The binder covers a mixed surface on the beta subunit of an aromatic-ring-hydroxylating dioxygenase from Alphaproteobacteria: strands with exposed hydrophobic side chains, the loops beside them, and a helix bearing methionines and arginines. The binder is a nanobody, numbered sequentially along its chain, as is the target. All structures and binding outcomes here are computational estimates, and none has been measured.

Target sequence: MTQKITLEEAAALLWQEADLLDHREYDAWLNLWSDDGIYVVPIEKGVEDFANRLNYAYDDGEMRRMRVARLKSSYSMSAIAAADTIRTVSRFVVTGERSNEIDIRAAQILVEYRRDKTRPIAANVDVTVRRTENGLKLVKKVIWLAHSEEAVSGVGYLL

Starting nanobody: QVQLVESGGGLVQAGGSLRLSCAASGRTNSTDAMGWFRQAQGKEREFVATIRIIGGSTYYTNSVKGRFTISRDDATNTVYLQMNSLKPEDTAIYYCAALMFFLNVKYDNPDEFLYWGQGTQVTVSS

Every replacement is in the nanobody, and each variant is built on and compared with the best design so far.

## Variant 1

This variant puts leucine in place of Ser30, glutamate in place of Leu103 and glutamate in place of Tyr115. Ser30 skims target residues 54 to 58, Leu103 rests on target Arg67 and Arg70, and Tyr115 grazes target Met63 and Met66.

The predicted effect is strongly negative, with no reliable pose. Glutamate might seem suited to arginines, but position 103 may need nonpolar contact with their stems.

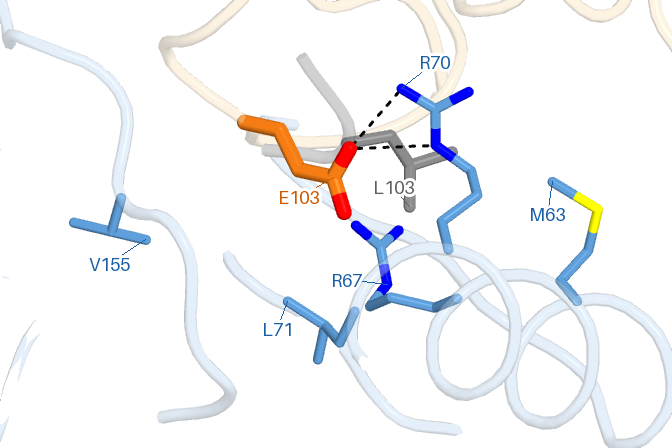
Glutamate in place of Leu103 near target Arg67 and Arg70, with the old side chain gray, the new one orange and target residues blue. Throughout, dashed lines are the polar contacts of just the one model drawn; the description keeps to bonds found in a majority of the models.

## Variant 2

Next come phenylalanine in place of Asn29, glutamate in place of Asp111 and tyrosine in place of Phe113. Asn29, in CDR1, hydrogen-bonds to the backbone of target Phe50, Ala51 and Asn55 and lies against target Tyr58. Asp111 makes a backbone hydrogen bond with target Arg70, which Phe113 brushes.

The modelled interaction gets much weaker, and its placement is uncertain. A phenyl ring cannot supply asparagine's side-chain hydrogen bonds, a plausible cause.

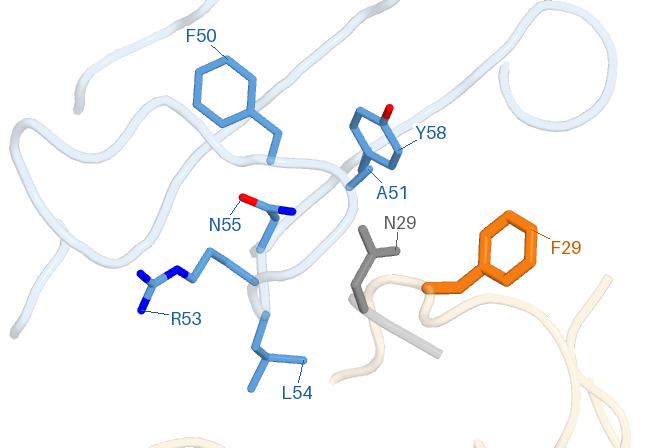
Phenylalanine in place of Asn29, with target Phe50, Ala51, Asn55 and Tyr58.

## Variant 3

Here we have leucine in place of Arg27, leucine in place of Phe102 and phenylalanine in place of Leu114. Arg27 grazes target Tyr58 and Asp60. In CDR3, Phe102 sits against target Tyr56, Val152 and Val155, and Leu114 against target Met66.

A large negative effect is predicted, without a dependable pose. Leucine may be too small to cover the hydrophobic patch under Phe102.

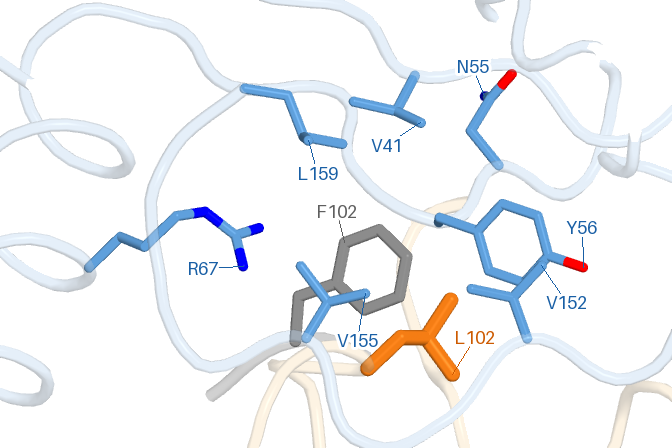
Leucine in place of Phe102, with target Tyr56, Val152 and Val155.

## Variant 4

The replacements are aspartate in place of Val105, histidine in place of Asn109 and glutamine in place of Asp111. Only Asp111 has a steady contact, its backbone hydrogen bond with target Arg70.

The modelled interaction gets stronger, and all three are carried forward. Asp105 now meets target Ile80, His109 stays clear of the target, and Gln111 trades the hydrogen bond for light contact with target Arg70 and Met77. These small shifts do not explain the gain or single out one replacement.

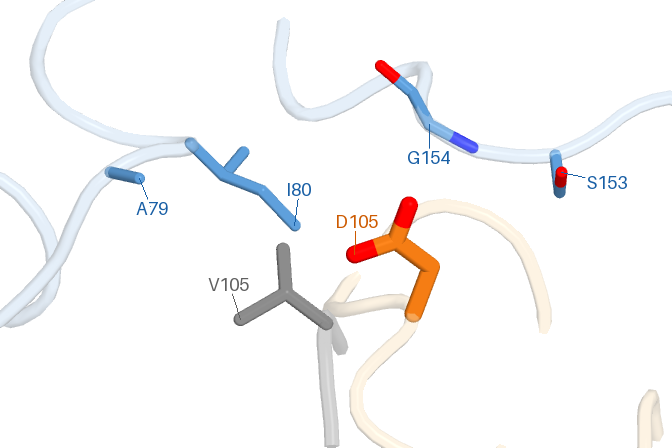
Aspartate in place of Val105, with target Ala79, Ile80, Ser153 and Gly154.

## Variant 5

This one has threonine in place of Asn29, tryptophan in place of Phe101 and glycine in place of Leu103. Asn29 bonds to the target backbone, and Leu103 lies on target Arg67 and Arg70. Phe101 nestles among target Ile43, Leu54, Asn55 and Tyr56, with a backbone hydrogen bond to Arg67.

The predicted effect is sharply negative, and no trustworthy pose emerges. Tryptophan may crowd its site, while glycine removes a packing side chain altogether.

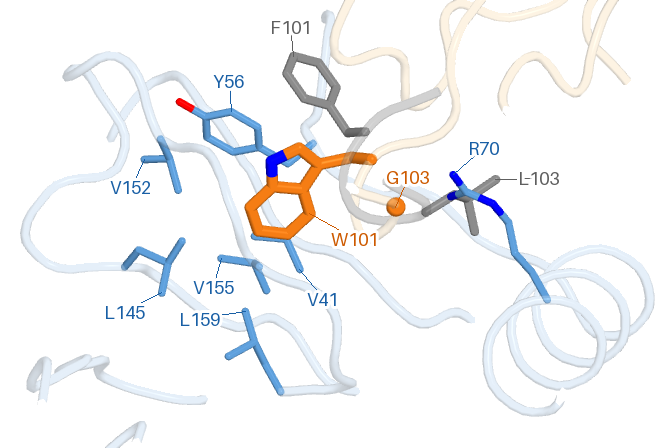
Tryptophan in place of Phe101 and glycine in place of Leu103, with target Tyr56, Arg70 and Val155.

## Variant 6

Now it is valine in place of Phe102, phenylalanine in place of Tyr107 and valine in place of Leu114. Phe102 contacts target Val41, Tyr56, Val152 and Val155, Tyr107 brushes target Ser153, and Leu114 rests on target Met66.

In the model, the interaction gets far weaker and has no clear geometry. Both valines shorten hydrophobic side chains, probably leaving gaps.

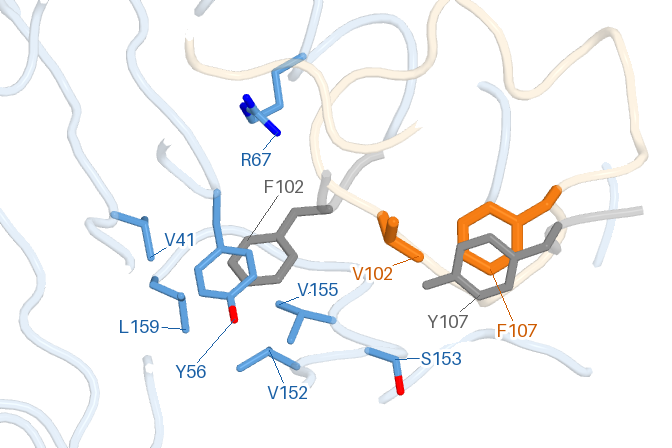
Valine in place of Phe102 and phenylalanine in place of Tyr107, with target Tyr56, Ser153 and Val155.

## Variant 7

This variant combines tyrosine in place of Asn29, phenylalanine in place of Ile54 and leucine in place of Phe102. Asn29 bonds to the target backbone and Phe102 covers its hydrophobic patch. Ile54, in CDR2, touches target Ile43, Leu54, Tyr56 and Ala151.

The predicted effect is heavily negative. Tyr29 loses the hydrogen bonds and only skims target residues 53 to 55. Leu102 keeps just glancing contacts, Phe54 shifts toward target Glu149 and Glu150, and Asp105 leaves target Ile80. Loosening both a polar and a hydrophobic anchor likely accounts for the drop.

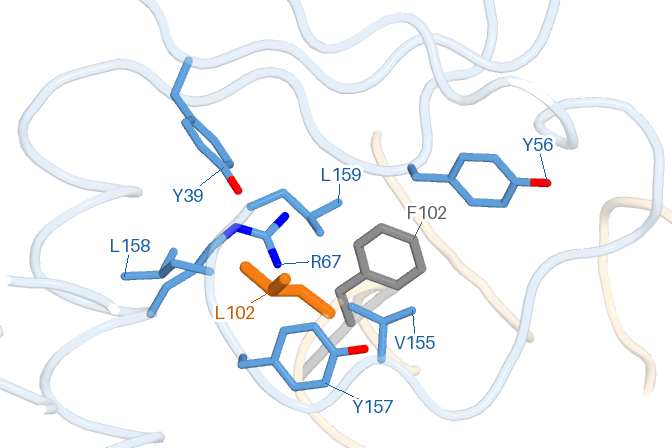
Leucine in place of Phe102, with target Tyr56, Arg67, Val155 and Leu159.

## Variant 8

The changes are tryptophan in place of Ser30, glutamine in place of Glu112 and valine in place of Leu114. Ser30 hydrogen-bonds to the backbone of target Tyr58, Glu112 has a backbone hydrogen bond with target Arg70, and Leu114 touches target Met66.

The modelled interaction gets considerably weaker, leaving the pose unresolved. Position 30 may lack room for an indole, and glutamine removes a negative charge near an arginine.

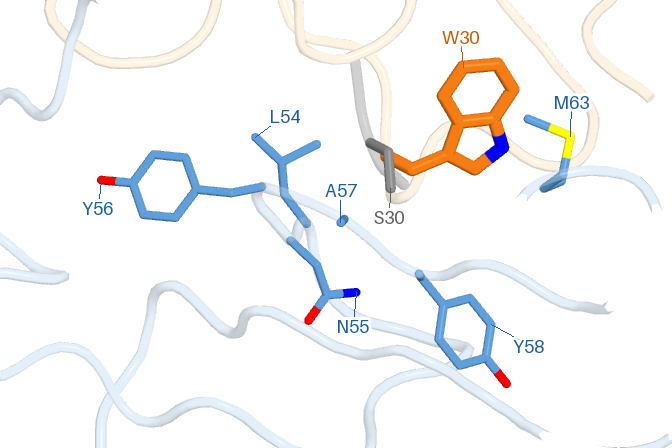
Tryptophan in place of Ser30, with target residues Leu54 through Tyr58.

## Variant 9

Here the nanobody takes phenylalanine in place of Asn29, valine in place of Thr31 and glycine in place of Asp105. Asn29 holds the target backbone, Thr31 grazes target Leu54, and Asp105 meets target Ile80.

The predicted effect is negative and large, with no credible pose. Losing the asparagine's hydrogen bonds is again a suspect, though glycine could also loosen CDR3.

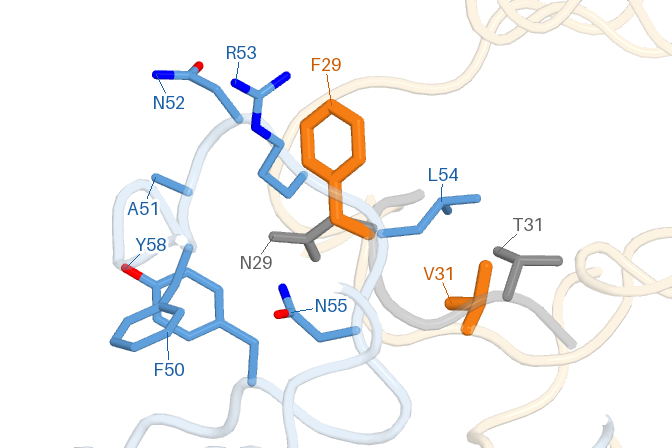
Phenylalanine in place of Asn29 and valine in place of Thr31, with target Phe50, Ala51 and Leu54.

## Variant 10

This set is valine in place of Ile54, phenylalanine in place of Tyr107 and phenylalanine in place of Leu114. Ile54 contacts target Ile43, Leu54, Tyr56 and Ala151, Tyr107 skims target Ser153, and Leu114 lies on target Met66.

The modelled interaction gets much weaker. Val54 retains only target Ile43 and Tyr56, Phe107 has no steady partner, and Phe114 still reaches target Met66. Ser30 swaps its hydrogen bond for packing against target Ala57, and Asp105 loses target Ile80. These scattered changes point to no clear cause.

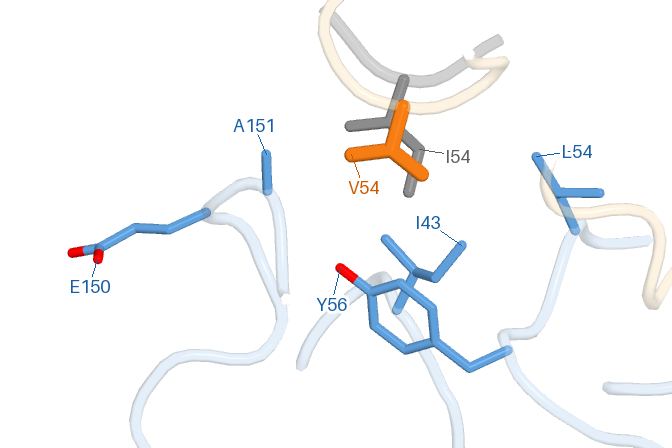
Valine in place of Ile54, with target Ile43, Leu54, Tyr56 and Ala151.

## Variant 11

Next are glutamate in place of Arg52, tryptophan in place of Phe101 and phenylalanine in place of Leu103. Arg52 brushes target residues 151 to 153, Phe101 sits by target Ile43 and Tyr56, and Leu103 lies on target Arg67 and Arg70.

A strongly negative effect is predicted, and the pose is unreliable. Crowding at 101 or the charge reversal at 52 could be responsible, so this says little about a ring at 103.

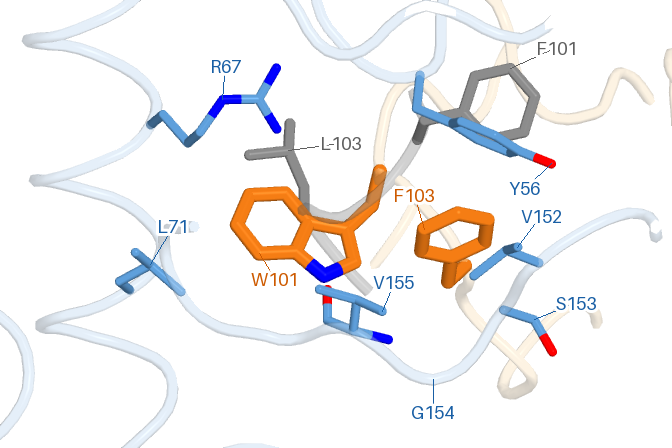
Tryptophan in place of Phe101 and phenylalanine in place of Leu103, laid onto the earlier design's pose near target Tyr56 and Arg67.

## Variant 12

This variant uses leucine in place of Ile54, tryptophan in place of Leu103 and isoleucine in place of Leu114. Ile54 touches target Ile43, Leu54, Tyr56 and Ala151, Leu103 rests on target Arg67 and Arg70, and Leu114 on target Met66.

The predicted effect is positive, and this becomes the best design so far. Trp103 spans target Met63, Met66, Arg67 and Arg70, with a backbone hydrogen bond to Arg70. The nanobody's Leu54 touches only the target's Leu54, and Ile114 just grazes target Met66.

Elsewhere, Gln1 gains a hydrogen bond to target Asp60, Arg27 settles on target Tyr58, and Ser30 on target Ala57. Ser30 and Glu112 lose their earlier hydrogen bonds, and Asp105 leaves target Ile80. A broad indole suits methionines and arginine stems, making Trp103 a plausible contributor, although it is never tested alone.

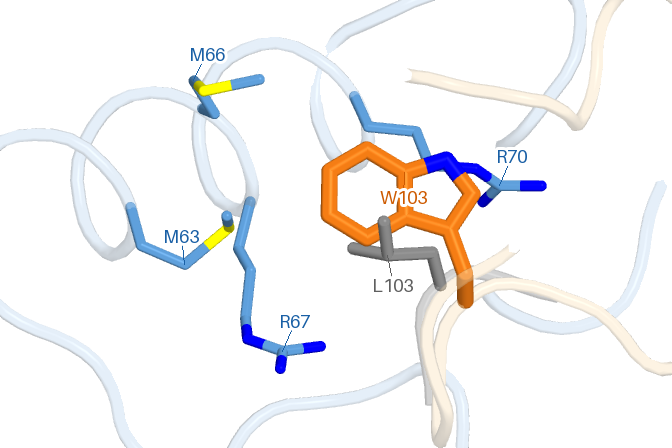
Tryptophan in place of Leu103, with target Met63, Met66, Arg67 and Arg70.

## Variant 13

The replacements are valine in place of Thr31, leucine in place of Phe101 and isoleucine in place of Glu112. Thr31 skims target Leu54, and Phe101 contacts target Ile43, Leu54 and Tyr56. Glu112 now forms a salt bridge with target Arg70 and a hydrogen bond with target Tyr75.

The modelled interaction gets far weaker, with no settled pose. Isoleucine can make neither polar contact, and leucine may underfill the site at 101.

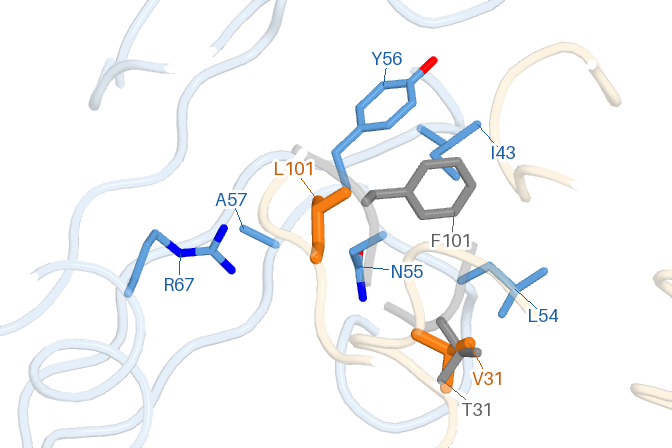
Leucine in place of Phe101 and valine in place of Thr31, with target Ile43, Leu54 and Tyr56.

## Variant 14

Now come aspartate in place of Asn29, threonine in place of Ser30 and tryptophan in place of Tyr115. Asn29 bonds to the target backbone, Ser30 sits against target Ala57, and Tyr115 against target Met63.

Though the replacements look conservative, the predicted effect is severely negative and the pose uncertain. Aspartate matches asparagine's shape but cannot donate side-chain hydrogen bonds to backbone carbonyls, which may matter here.

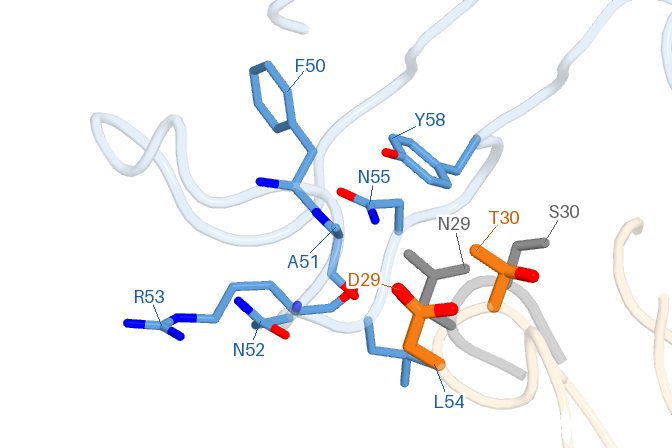
Aspartate in place of Asn29 and threonine in place of Ser30, laid onto the earlier design's pose near target Phe50, Ala51 and Tyr58.

## Variant 15

This one carries phenylalanine in place of Asn29, glycine in place of Asp105 and glycine in place of Glu112. Asn29 holds the target backbone, and Glu112 pairs with target Arg70 and Tyr75. Asp105 now touches target Ser153 and hydrogen-bonds to the backbone of Gly154.

The interaction is modelled as much weaker, without a dependable pose. Stripping three polar side chains from their partners at once is a likely reason.

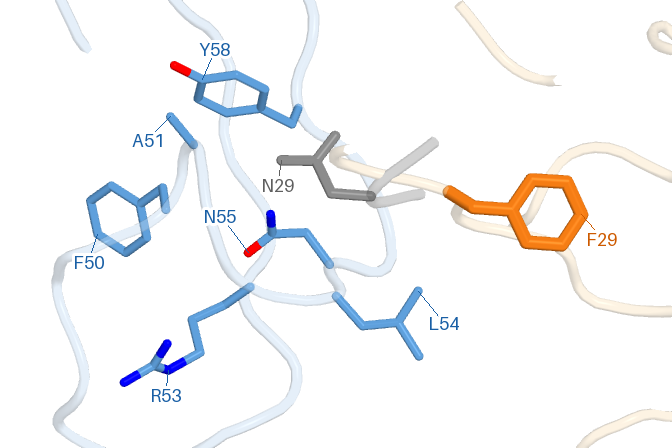
Phenylalanine in place of Asn29, with target Phe50, Ala51, Asn55 and Tyr58.

## Variant 16

Here it is arginine in place of Asn29, valine in place of Thr31 and tyrosine in place of Phe102. Asn29 bonds to the target backbone, and Thr31 brushes target Leu54. Phe102 is surrounded by target Val41, Tyr56, Leu145, Val152 and Val155.

The prediction is a large negative effect, with no reliable placement. Arginine is probably too long to reproduce asparagine's bonds, and tyrosine may push a hydroxyl into nonpolar surroundings.

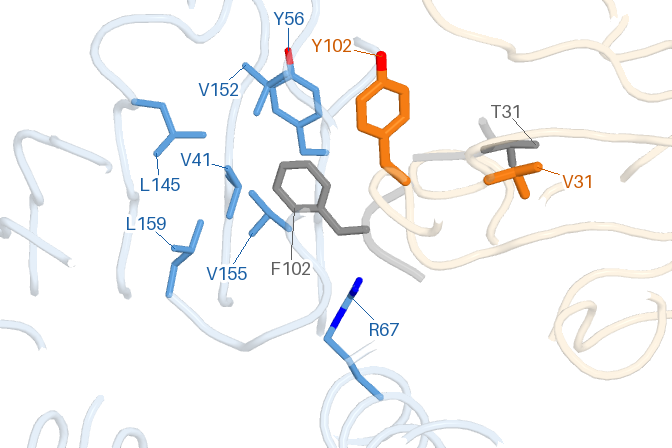
Tyrosine in place of Phe102 and valine in place of Thr31, with target Val41, Tyr56, Leu145 and Val155.

## Variant 17

This variant has tyrosine in place of Arg27, isoleucine in place of Phe102 and glutamate in place of Trp103. Arg27 lies on target Tyr58 and bonds to its backbone, Phe102 fills the hydrophobic patch, and Trp103 covers the target helix.

The modelled interaction gets drastically weaker, and no convincing pose is found. Removing two adjacent aromatic side chains probably costs too much packing.

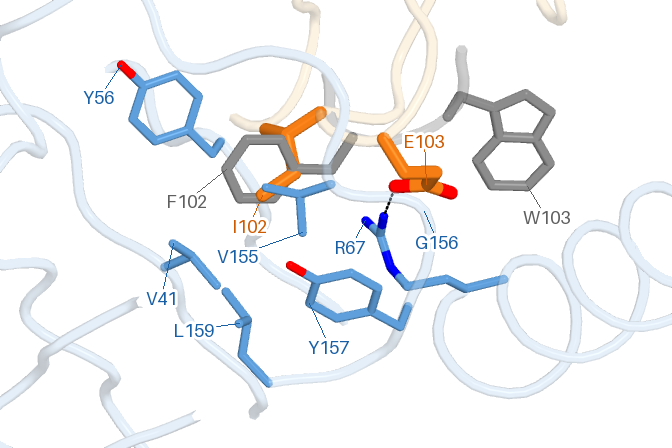
Isoleucine in place of Phe102 and glutamate in place of Trp103, with target Val41, Tyr56, Arg67 and Val155.

## Variant 18

The changes are phenylalanine in place of Leu54, histidine in place of Phe101 and tyrosine in place of Asp105. The nanobody's Leu54 touches the target's Leu54, Phe101 contacts target Ile43, Leu54 and Tyr56, and Asp105 meets target Ser153 and Gly154.

The predicted effect is strongly negative, with the pose left uncertain. Histidine may be too polar for its site, and the other new rings may not fit.

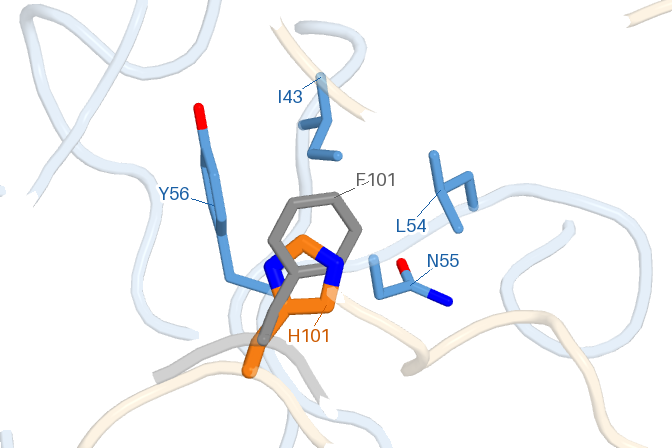
Histidine in place of Phe101, with target Ile43, Leu54, Asn55 and Tyr56.

## The resulting design

Variant 12 is the best overall, carrying Leu54, Trp103, Asp105, His109, Gln111 and Ile114. Its modelled interaction is far stronger than the starting design's, though the predicted interface is only moderately confident.

Final nanobody: QVQLVESGGGLVQAGGSLRLSCAASGRTNSTDAMGWFRQAQGKEREFVATIRILGGSTYYTNSVKGRFTISRDDATNTVYLQMNSLKPEDTAIYYCAALMFFWNDKYDHPQEFIYWGQGTQVTVSS

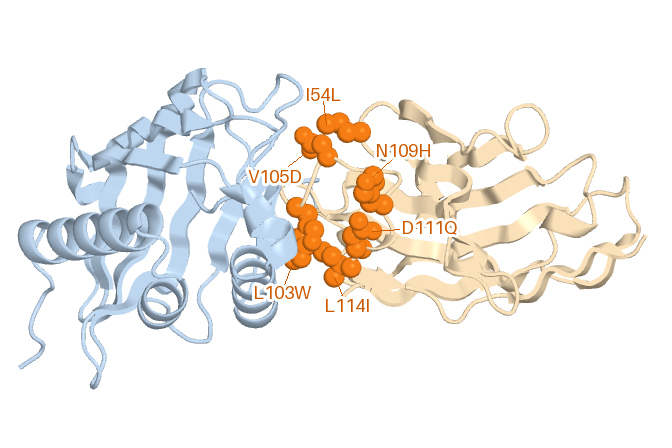
The whole final complex, with the target pale blue, the binder pale orange and side chains that differ from the start as orange spheres.

## What this target wants from a binder

Replacements always come in threes, so preferences at single positions are inferences. The predictions favor an aromatic core in CDR3: Phe101 against target Ile43, Leu54 and Tyr56, Phe102 in the patch formed by target Val41, Tyr56, Leu145, Val152 and Val155, and Trp103 across the helix's methionines and arginines.

Around that core, they favor well-placed polar groups: Asn29 bonding to the backbone of target Phe50 and Ala51, Asp105 by target Gly154, and Glu112 pairing with target Arg70 and Tyr75. A small serine suits position 30, and leucine or isoleucine suits 54 and 114.

The predictions argue against replacing Asn29, Phe101 or Phe102, since every variant that does so fares far worse, even with similar side chains. They also disfavor bulk at 30, glutamate or glycine at 103, and removing the negative charge at 112.